The target was a DUF4912 domain-containing protein from unclassified Sulfurimonas.

Target sequence: MNLRNKLVLMAVNPNSSFIYWEITDKTVEEFGVDPKNIELLFKLFDEKHHEILEFDSNFALGDYYINHENNHKAIYVKLFLKVGGRLQYILSSNIIKTLDKTIKSSKHSNLIDDGISENLIYTSTLLGGR

Starting nanobody, numbered sequentially along the chain: QVQLQESGGGLVQAGGSLRLSCAASGTDVGDGVFGWYRQAPGKEREFVAAIFPGGRTNYADSVKGRFTISRDNAKNTVYLQMNSLKPEDTAVYYCAVVTFRGLRGEPEMYWGQGTQVTVSS

Folding the sequences together gives this model.
């Protein structure tokens, strides 16, 4: 049973991430679209809110591997539903940070995007102009 | 407040097995996307495995067939069963979760502190 919309972005390596999604029938129906005949559009953005790439899917539940350049400080995805020739924004993913040239001192780093810690919330705030 | 606590790391001989645990509090493990990551000294942190709310899983190519991610909703814990361990698997292993808040599922990501796995020849 699909109880809520989900859009999750997770890093795989510096040039690859995957996106997981679940979109409810209720959400689709609220915009007058038949849940059995949906078109979703995913847009990947960088930290400056520039669109890097996009892809589509006709499945309300799925995942997809995204190949991208390793030259972005952060990335996130916006999901849209196509409604009669326009795009309806649905939700955004979490933001993932790219790994800086890391501190190699074996000093602990508790984030996949080294340099992203609770203290880097300001960076997410700047990007969360969303 | 979401907290993740890894355990189960240690020293093991090549070919051996370990099971890592990630005990979660402040979130329901059945509702989030959980992942395991690892980082060896001087290397970038890399993805190992993820488990999704519906029970689907995803694995890095380097661990497919050897590692299994699972969850126990009653114990609110995610596991990583590691078999056929190799020296190359030596790393600090981190548990991570993306959880959802609000009616529209606003995602937030949390990390554990890590547990050391050392595989000796």
């Amino acid at each position: 049973m699909n109880l809520r919309n989900k859009l999750v972005l997770m890093a795989v390596n510096p040039n690859s991430s995957f996106i997981y999604w679940e979109i409810t029938d209720k959400t689709v129906e609220e915009f007058g679209v038949d849940p059995k005949n949906i078109e979703l559009l995913f847009k990947l953005f960088d930290e400056k809110h520039h669109e890097i790439l996009e892809f589509d899917s006709n499945f309300a539940l799925g995942d997809y591997y995204i190949n991208h350049e390793n030259n972005h400080k952060a990335i996130y995805v916006k999901l849209f539903l196509k409604v009669g020739g326009r795009l309806q924004y649905i939700l955004s993913s979490n933001i993932i940070k790219t790994l800086d040239k890391t501190i190699k001192s074996s000093k602990h780093s508790n984030l996949i995007d080294d340099g992203i810690s609770e203290n880097l919330i300001y960076t997410s705030t700047l990007l969360g102009g969303r | 407040q979401v907290q993740l606590q890894e355990s189960g790391g240690g020293l093991v001989q090549a070919g051996g097995s370990l099971r890592l645990s990630c005990a979660a509090s402040g979130t329901d493990v059945g509702d989030g996307v959980f992942g395991w990551y690892r980082q060896a000294p001087g290397k970038e942190r890399e993805f190992v495995a993820a488990i999704f709310p519906g029970g689907r899983t995803n694995y890095a190519d380097s661990v497919k067939g050897r590692f299994t991610i699972s969850r126990d909703n009653a114990k609110n814990t995610v596991y990583l069963q590691m078999n056929s361990l190799k020296p190359e698997d030596t790393a600090v292993y981190y548990c991570a979760v993306v959880t959802f808040r609000g009616l529209r599922g606003e995602p937030e990501m949390y990390w554990g502190q890590g547990t050391q796995v050392t595989v000796s020849s």

The structures and binding effects described here were all computed, and none was measured.

## Step 1: P53Q/F100T/G105S

With P53Q/F100T/G105S, the nanobody scored below the starting design, the initial baseline. In CDR3, F100 had lain against the target's R4, K6 and V8, with a backbone hydrogen bond to R4, whereas threonine only grazed R4. In CDR2, Q53 kept proline's contact with target K6 but lost Y20, and S105 in CDR3 made no lasting contact. The binder shifted, and its D31 lost a salt bridge to target R4. Reduced packing was a plausible cause, though no single substitution could be blamed.

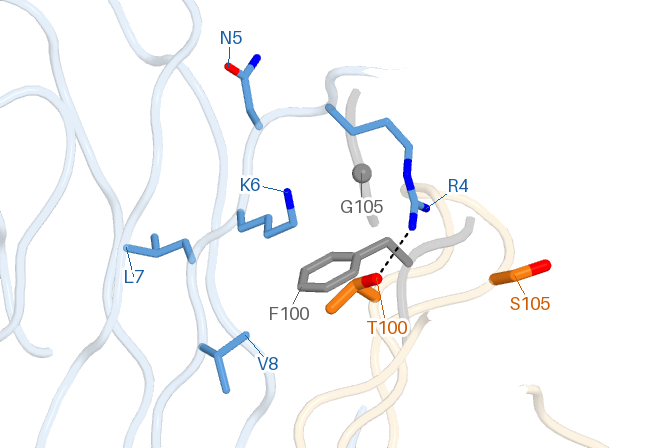
F100T and G105S near target R4, K6 and V8, with old side chains in gray, new ones in orange and target residues in blue. The close-ups each come from a single predicted structure, whose polar contacts are dashed; only those that persist from model to model count as bonds in the text.

## Step 2: V33I/R56M/P107Q

Computed binding fell sharply with V33I/R56M/P107Q. In the baseline, V33 in CDR1 touched the target's V8 and Y20, R56 in CDR2 formed a salt bridge with target D63, and P107 in CDR3 rested on target S93 and N94. Methionine could not supply that bridge, but the variant had no reliable placement, so the individual effects remained unclear.

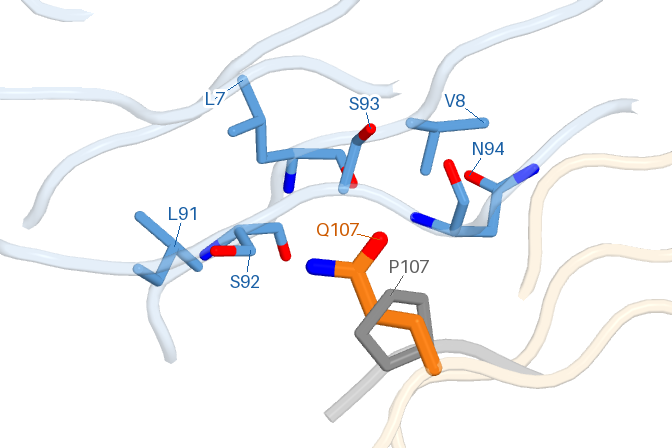
P107Q near target L7, S93 and N94, with the variant laid onto the baseline pose.

## Step 3: V33L

V33L alone was inferior by the score. No dependable binding mode emerged, leaving no new contacts to inspect. Leucine is hydrophobic like valine but reaches farther, so the space against the target's V8 and Y20 may have been too tight for it.

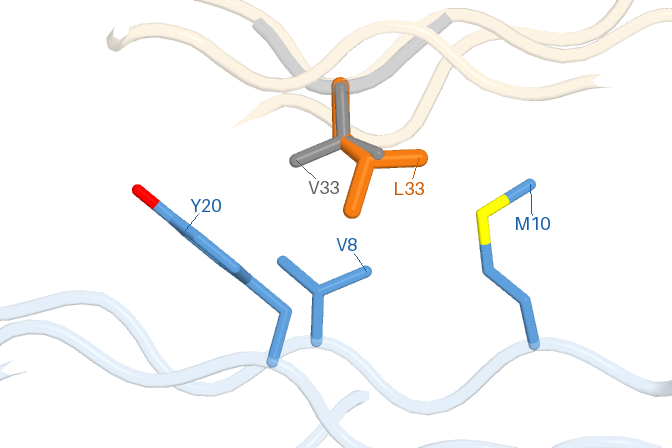
V33L beside target V8, M10 and Y20, with the variant laid onto the baseline pose.

## Step 4: V33I

V33I also scored below the baseline. Isoleucine still touched the target's V8 and Y20, but the nanobody moved: its D31 lost the salt bridge to target R4, its P53 left K6, and its V98 left N94. One extra methyl group seemed enough to disturb the fit against these strands.

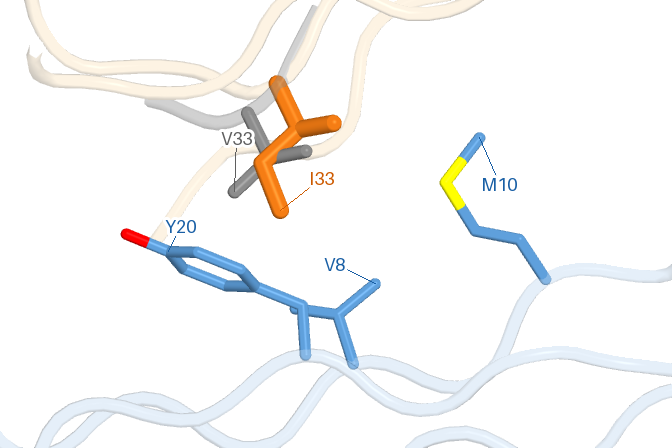
V33I beside target V8, M10 and Y20.

## Step 5: V33R/R56Y/G105S

V33R/R56Y/G105S scored far below the baseline, and the complex could not be modelled with confidence. These substitutions put a long, charged side chain where valine had met the target's V8 and Y20, removed the positive partner of target D63, and replaced a glycine that had brushed target N5 and L91. The first two looked chemically unfavorable, but their effects could not be separated.

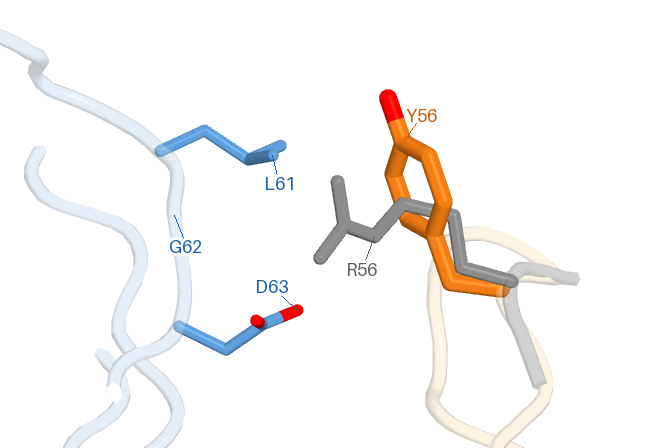
R56Y near target L61 and D63, with the variant laid onto the baseline pose.

## Step 6: A50L

Computed binding went down with A50L in CDR2. Alanine had only skimmed the target's M10 and F18, while leucine packed against both. The binder shifted and its M109 reached target M10, but its F47 came off F18 and its P53 off K6. The added bulk apparently displaced useful neighbors.

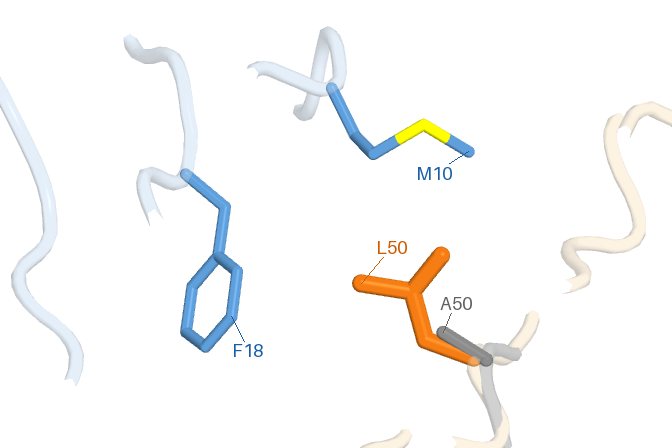
A50L against target M10 and F18, with the old binder laid onto the new pose.

## Step 7: N58G

The N58G variant was inferior by the score. This CDR2 asparagine had both hydrogen-bonded to and packed against the target's Y65, and glycine did neither. The pose changed too, separating binder P53 from target K6. The small polar side chain probably helped hold CDR2 in place.

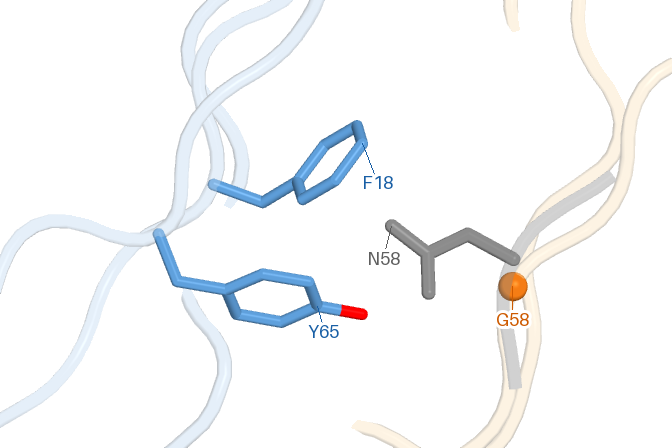
N58G near target F18 and Y65.

## Step 8: R56K/E106R/P107F

R56K/E106R/P107F scored above the baseline and replaced it. Lysine preserved the salt bridge with the target's D63, and CDR3 position 106 had no stable contact as either glutamate or arginine. The clearest change was at 107, where proline had touched target S93 and N94 and phenylalanine spread across K6, L7, L91 and N94.

As the binder resettled, its V98 gained target M10, while its F100 gave up K6, V8 and the hydrogen bond to R4. The broad ring at 107 may have more than compensated, but it was never tested alone.

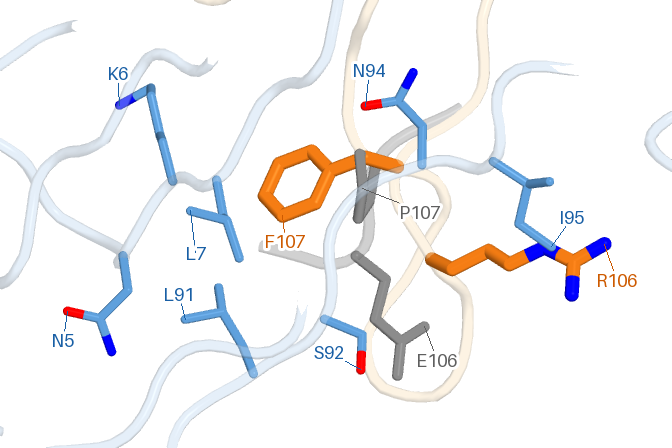
P107F and E106R near target K6, L7, L91 and N94, with the old binder laid onto the new pose.

## Step 9: F52P

F52P lowered computed binding relative to the new baseline. The CDR2 phenylalanine had covered the target's F18, Y20 and D63, but proline reached only Y20. In the shifted complex, binder F47 and A50 also lost target F18, and binder D31 lost its salt bridge to K6. New contacts from binder N58 to F18 and binder F107 to S93 apparently could not replace the large ring.

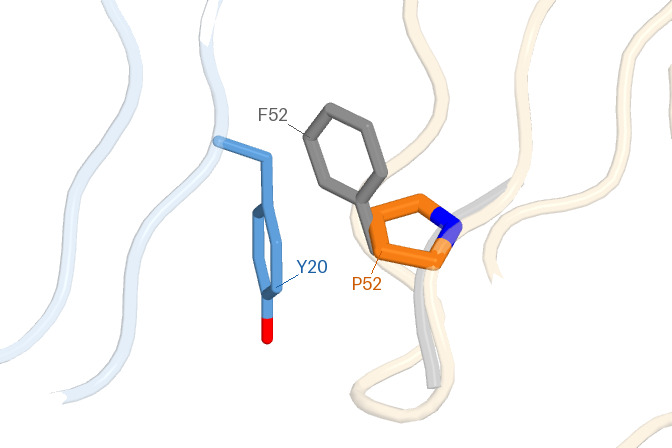
F52P beside target Y20, with the old binder laid onto the new pose.

## Step 10: T99A

T99A was superior by the score and was carried forward. Neither threonine nor alanine at this CDR3 position held a steady contact with the target, and the only other change was that binder V98 lost target M10. The contacts did not explain the gain; an effect on the loop's own shape was one possibility.

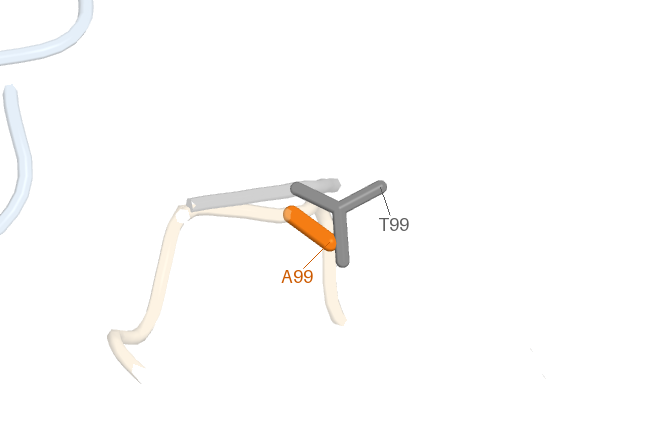
T99A, with the old binder laid onto the new pose and no target residue close enough to be drawn.

## Step 11: V98F

With V98F in CDR3, computed binding dropped steeply. Phenylalanine kept valine's contacts with the target's V8 and N94 and added M10, but the binder moved. Its F47 and A50 exchanged target F18 for M10, its F52 left D63, and its D31 gained a hydrogen bond to N2. As with A50L, extra bulk near M10 seemed to spoil the fit around F18.

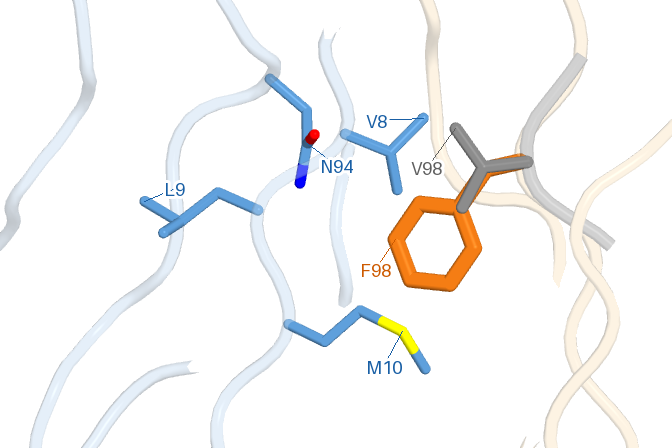
V98F among target V8, M10 and N94.

## Step 12: F52D

F52D was far inferior by the score. Of phenylalanine's target partners, F18, Y20 and D63, aspartate packed only on Y20, and it brought a negative charge close to D63. Binder F47 and A50 again lost target F18, although binder N58 picked it up. Charge repulsion probably compounded the loss of hydrophobic packing.

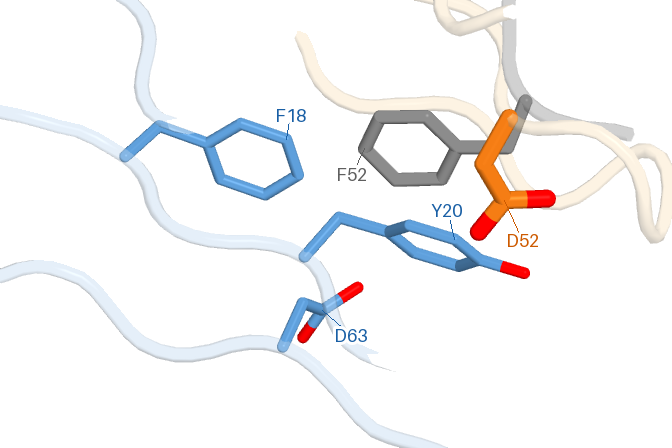
F52D near target F18, Y20 and D63.

## Step 13: F52G

F52G likewise landed far below the baseline. Glycine retained none of the ring's contacts with the target's F18, Y20 and D63. No charge was introduced this time, suggesting that leaving this aromatic patch uncovered was costly in itself.

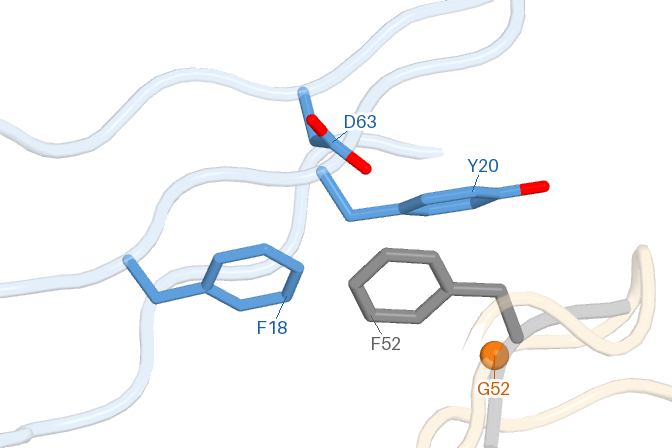
F52G near target F18, Y20 and D63.

## Step 14: G54R

Computed binding went up with G54R, and the variant became the baseline. Glycine at this CDR2 position had made no regular contact. Arginine reached the target's strands, lying against E22 and L61 and forming a salt bridge with E22. Its long aliphatic stem and positive tip suited a leucine beside a glutamate, and this likely outweighed binder F107 losing target N94.

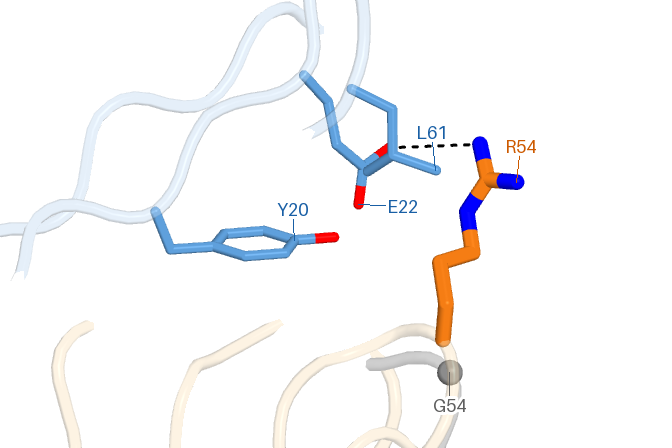
R54 from G54R beside target Y20, E22 and L61.

## Step 15: M109Q

M109Q left computed binding about level, so methionine stayed. It had only grazed the target's M10, H108 and S109 from CDR3, while the glutamine variant made a backbone hydrogen bond to target N110. Binder D31 also gained a salt bridge to target K6, and binder F107 reached R4. These additions brought no clear predicted benefit.

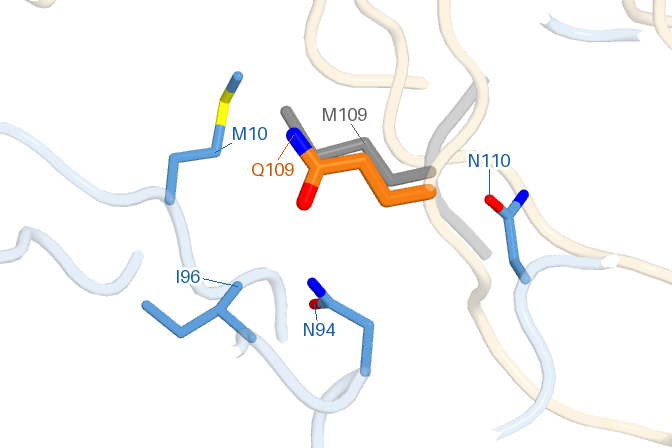
M109Q near target M10, N94 and N110.

## Step 16: D31F

The CDR1 substitution D31F scored far below the baseline. Aspartate had been just within reach of the target's K6, and phenylalanine settled on target N2 instead. Binder F107 regained target N94, but binder R104 and R106 lost salt bridges to E118 on a target helix, and framework W111 lost target I103. Removing a negative charge near the target's basic N-terminal stretch may have mattered, though the local contacts hardly explained so large a drop.

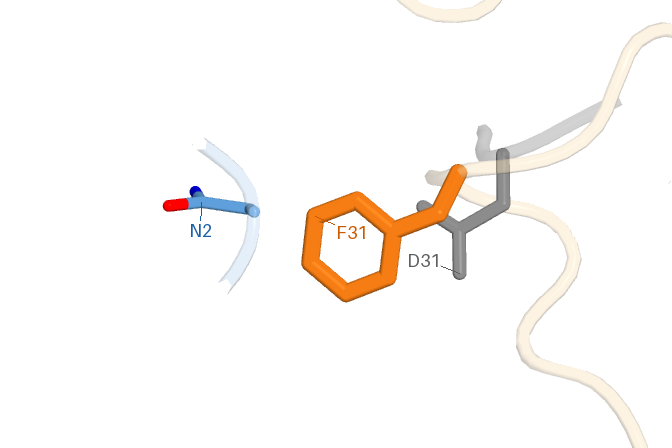
D31F beside target N2.

## Step 17: G30S/F52M/R104L

G30S/F52M/R104L scored about the same as the baseline and was not kept. Position 30 in CDR1 had no consistent contact before or after. Methionine at 52 still covered the target's F18 and Y20, though not D63, consistent with a large hydrophobic side chain being what mattered there. Leucine at 104 in CDR3 lost the salt bridge to target E118, and binder R106 lost its own as well. Those bridges therefore looked dispensable, unless another substitution masked their loss.

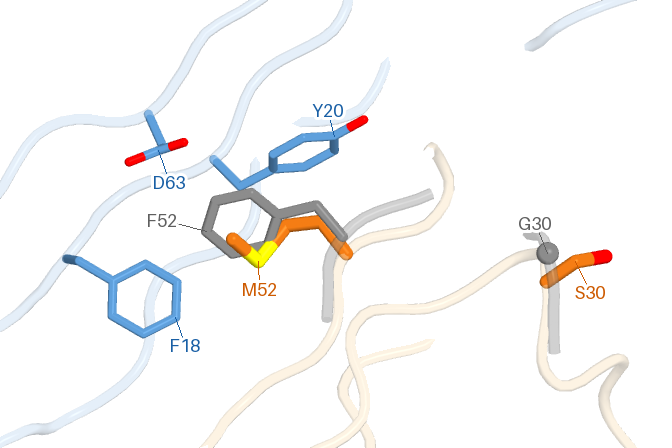
F52M and G30S, with target F18, Y20 and D63 drawn.

## What the predictions favored

The best design came from step 14 and carried G54R/R56K/T99A/E106R/P107F. It scored far above the start, with a confidently modelled interface.

Final nanobody: QVQLQESGGGLVQAGGSLRLSCAASGTDVGDGVFGWYRQAPGKEREFVAAIFPRGKTNYADSVKGRFTISRDNAKNTVYLQMNSLKPEDTAVYYCAVVAFRGLRGRFEMYWGQGTQVTVSS

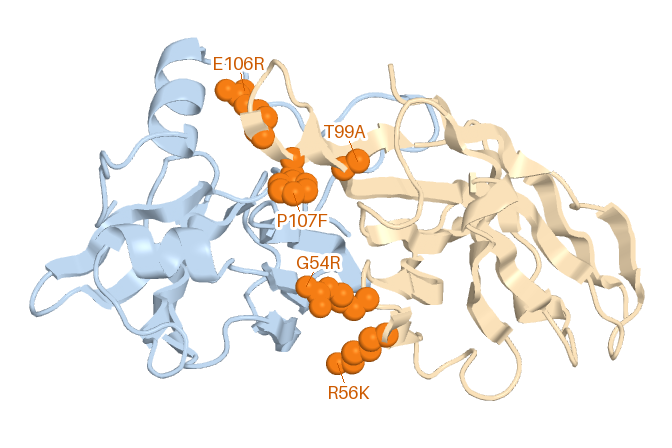
The final complex, with the target in pale blue, the binder in pale orange and side chains that differ from the start as orange spheres.

The predictions favored a close hydrophobic fit to the target's strands at V8, M10, V12, F18 and Y20. Binder position 52 needed a large nonpolar side chain over F18 and Y20: phenylalanine served, and methionine was tolerated alongside other substitutions. Nearby, the smaller binder residues V33, A50 and V98 outscored every bulkier replacement tried. From the framework, F47 covered target V12 and F18, and Y37 hydrogen-bonded to the backbone of target A11.

Around that core, the models favored arginine at binder 54 for the target's E22 and L61, and asparagine at 58 for target Y65. The leading designs all kept a positive residue at 56 opposite target D63. Binder F107, finally resting on target K6 and V8, arrived as part of a favorable combination, and alanine was preferred to threonine at 99 for no visible reason. Binder R104 and R106 paired with target E118, but the evidence that this helped was weak.

The substitutions to avoid, by these predictions, were added bulk at binder 33, 50 or 98, a small or acidic residue at 52, glycine at 58, and phenylalanine in place of the aspartate at 31.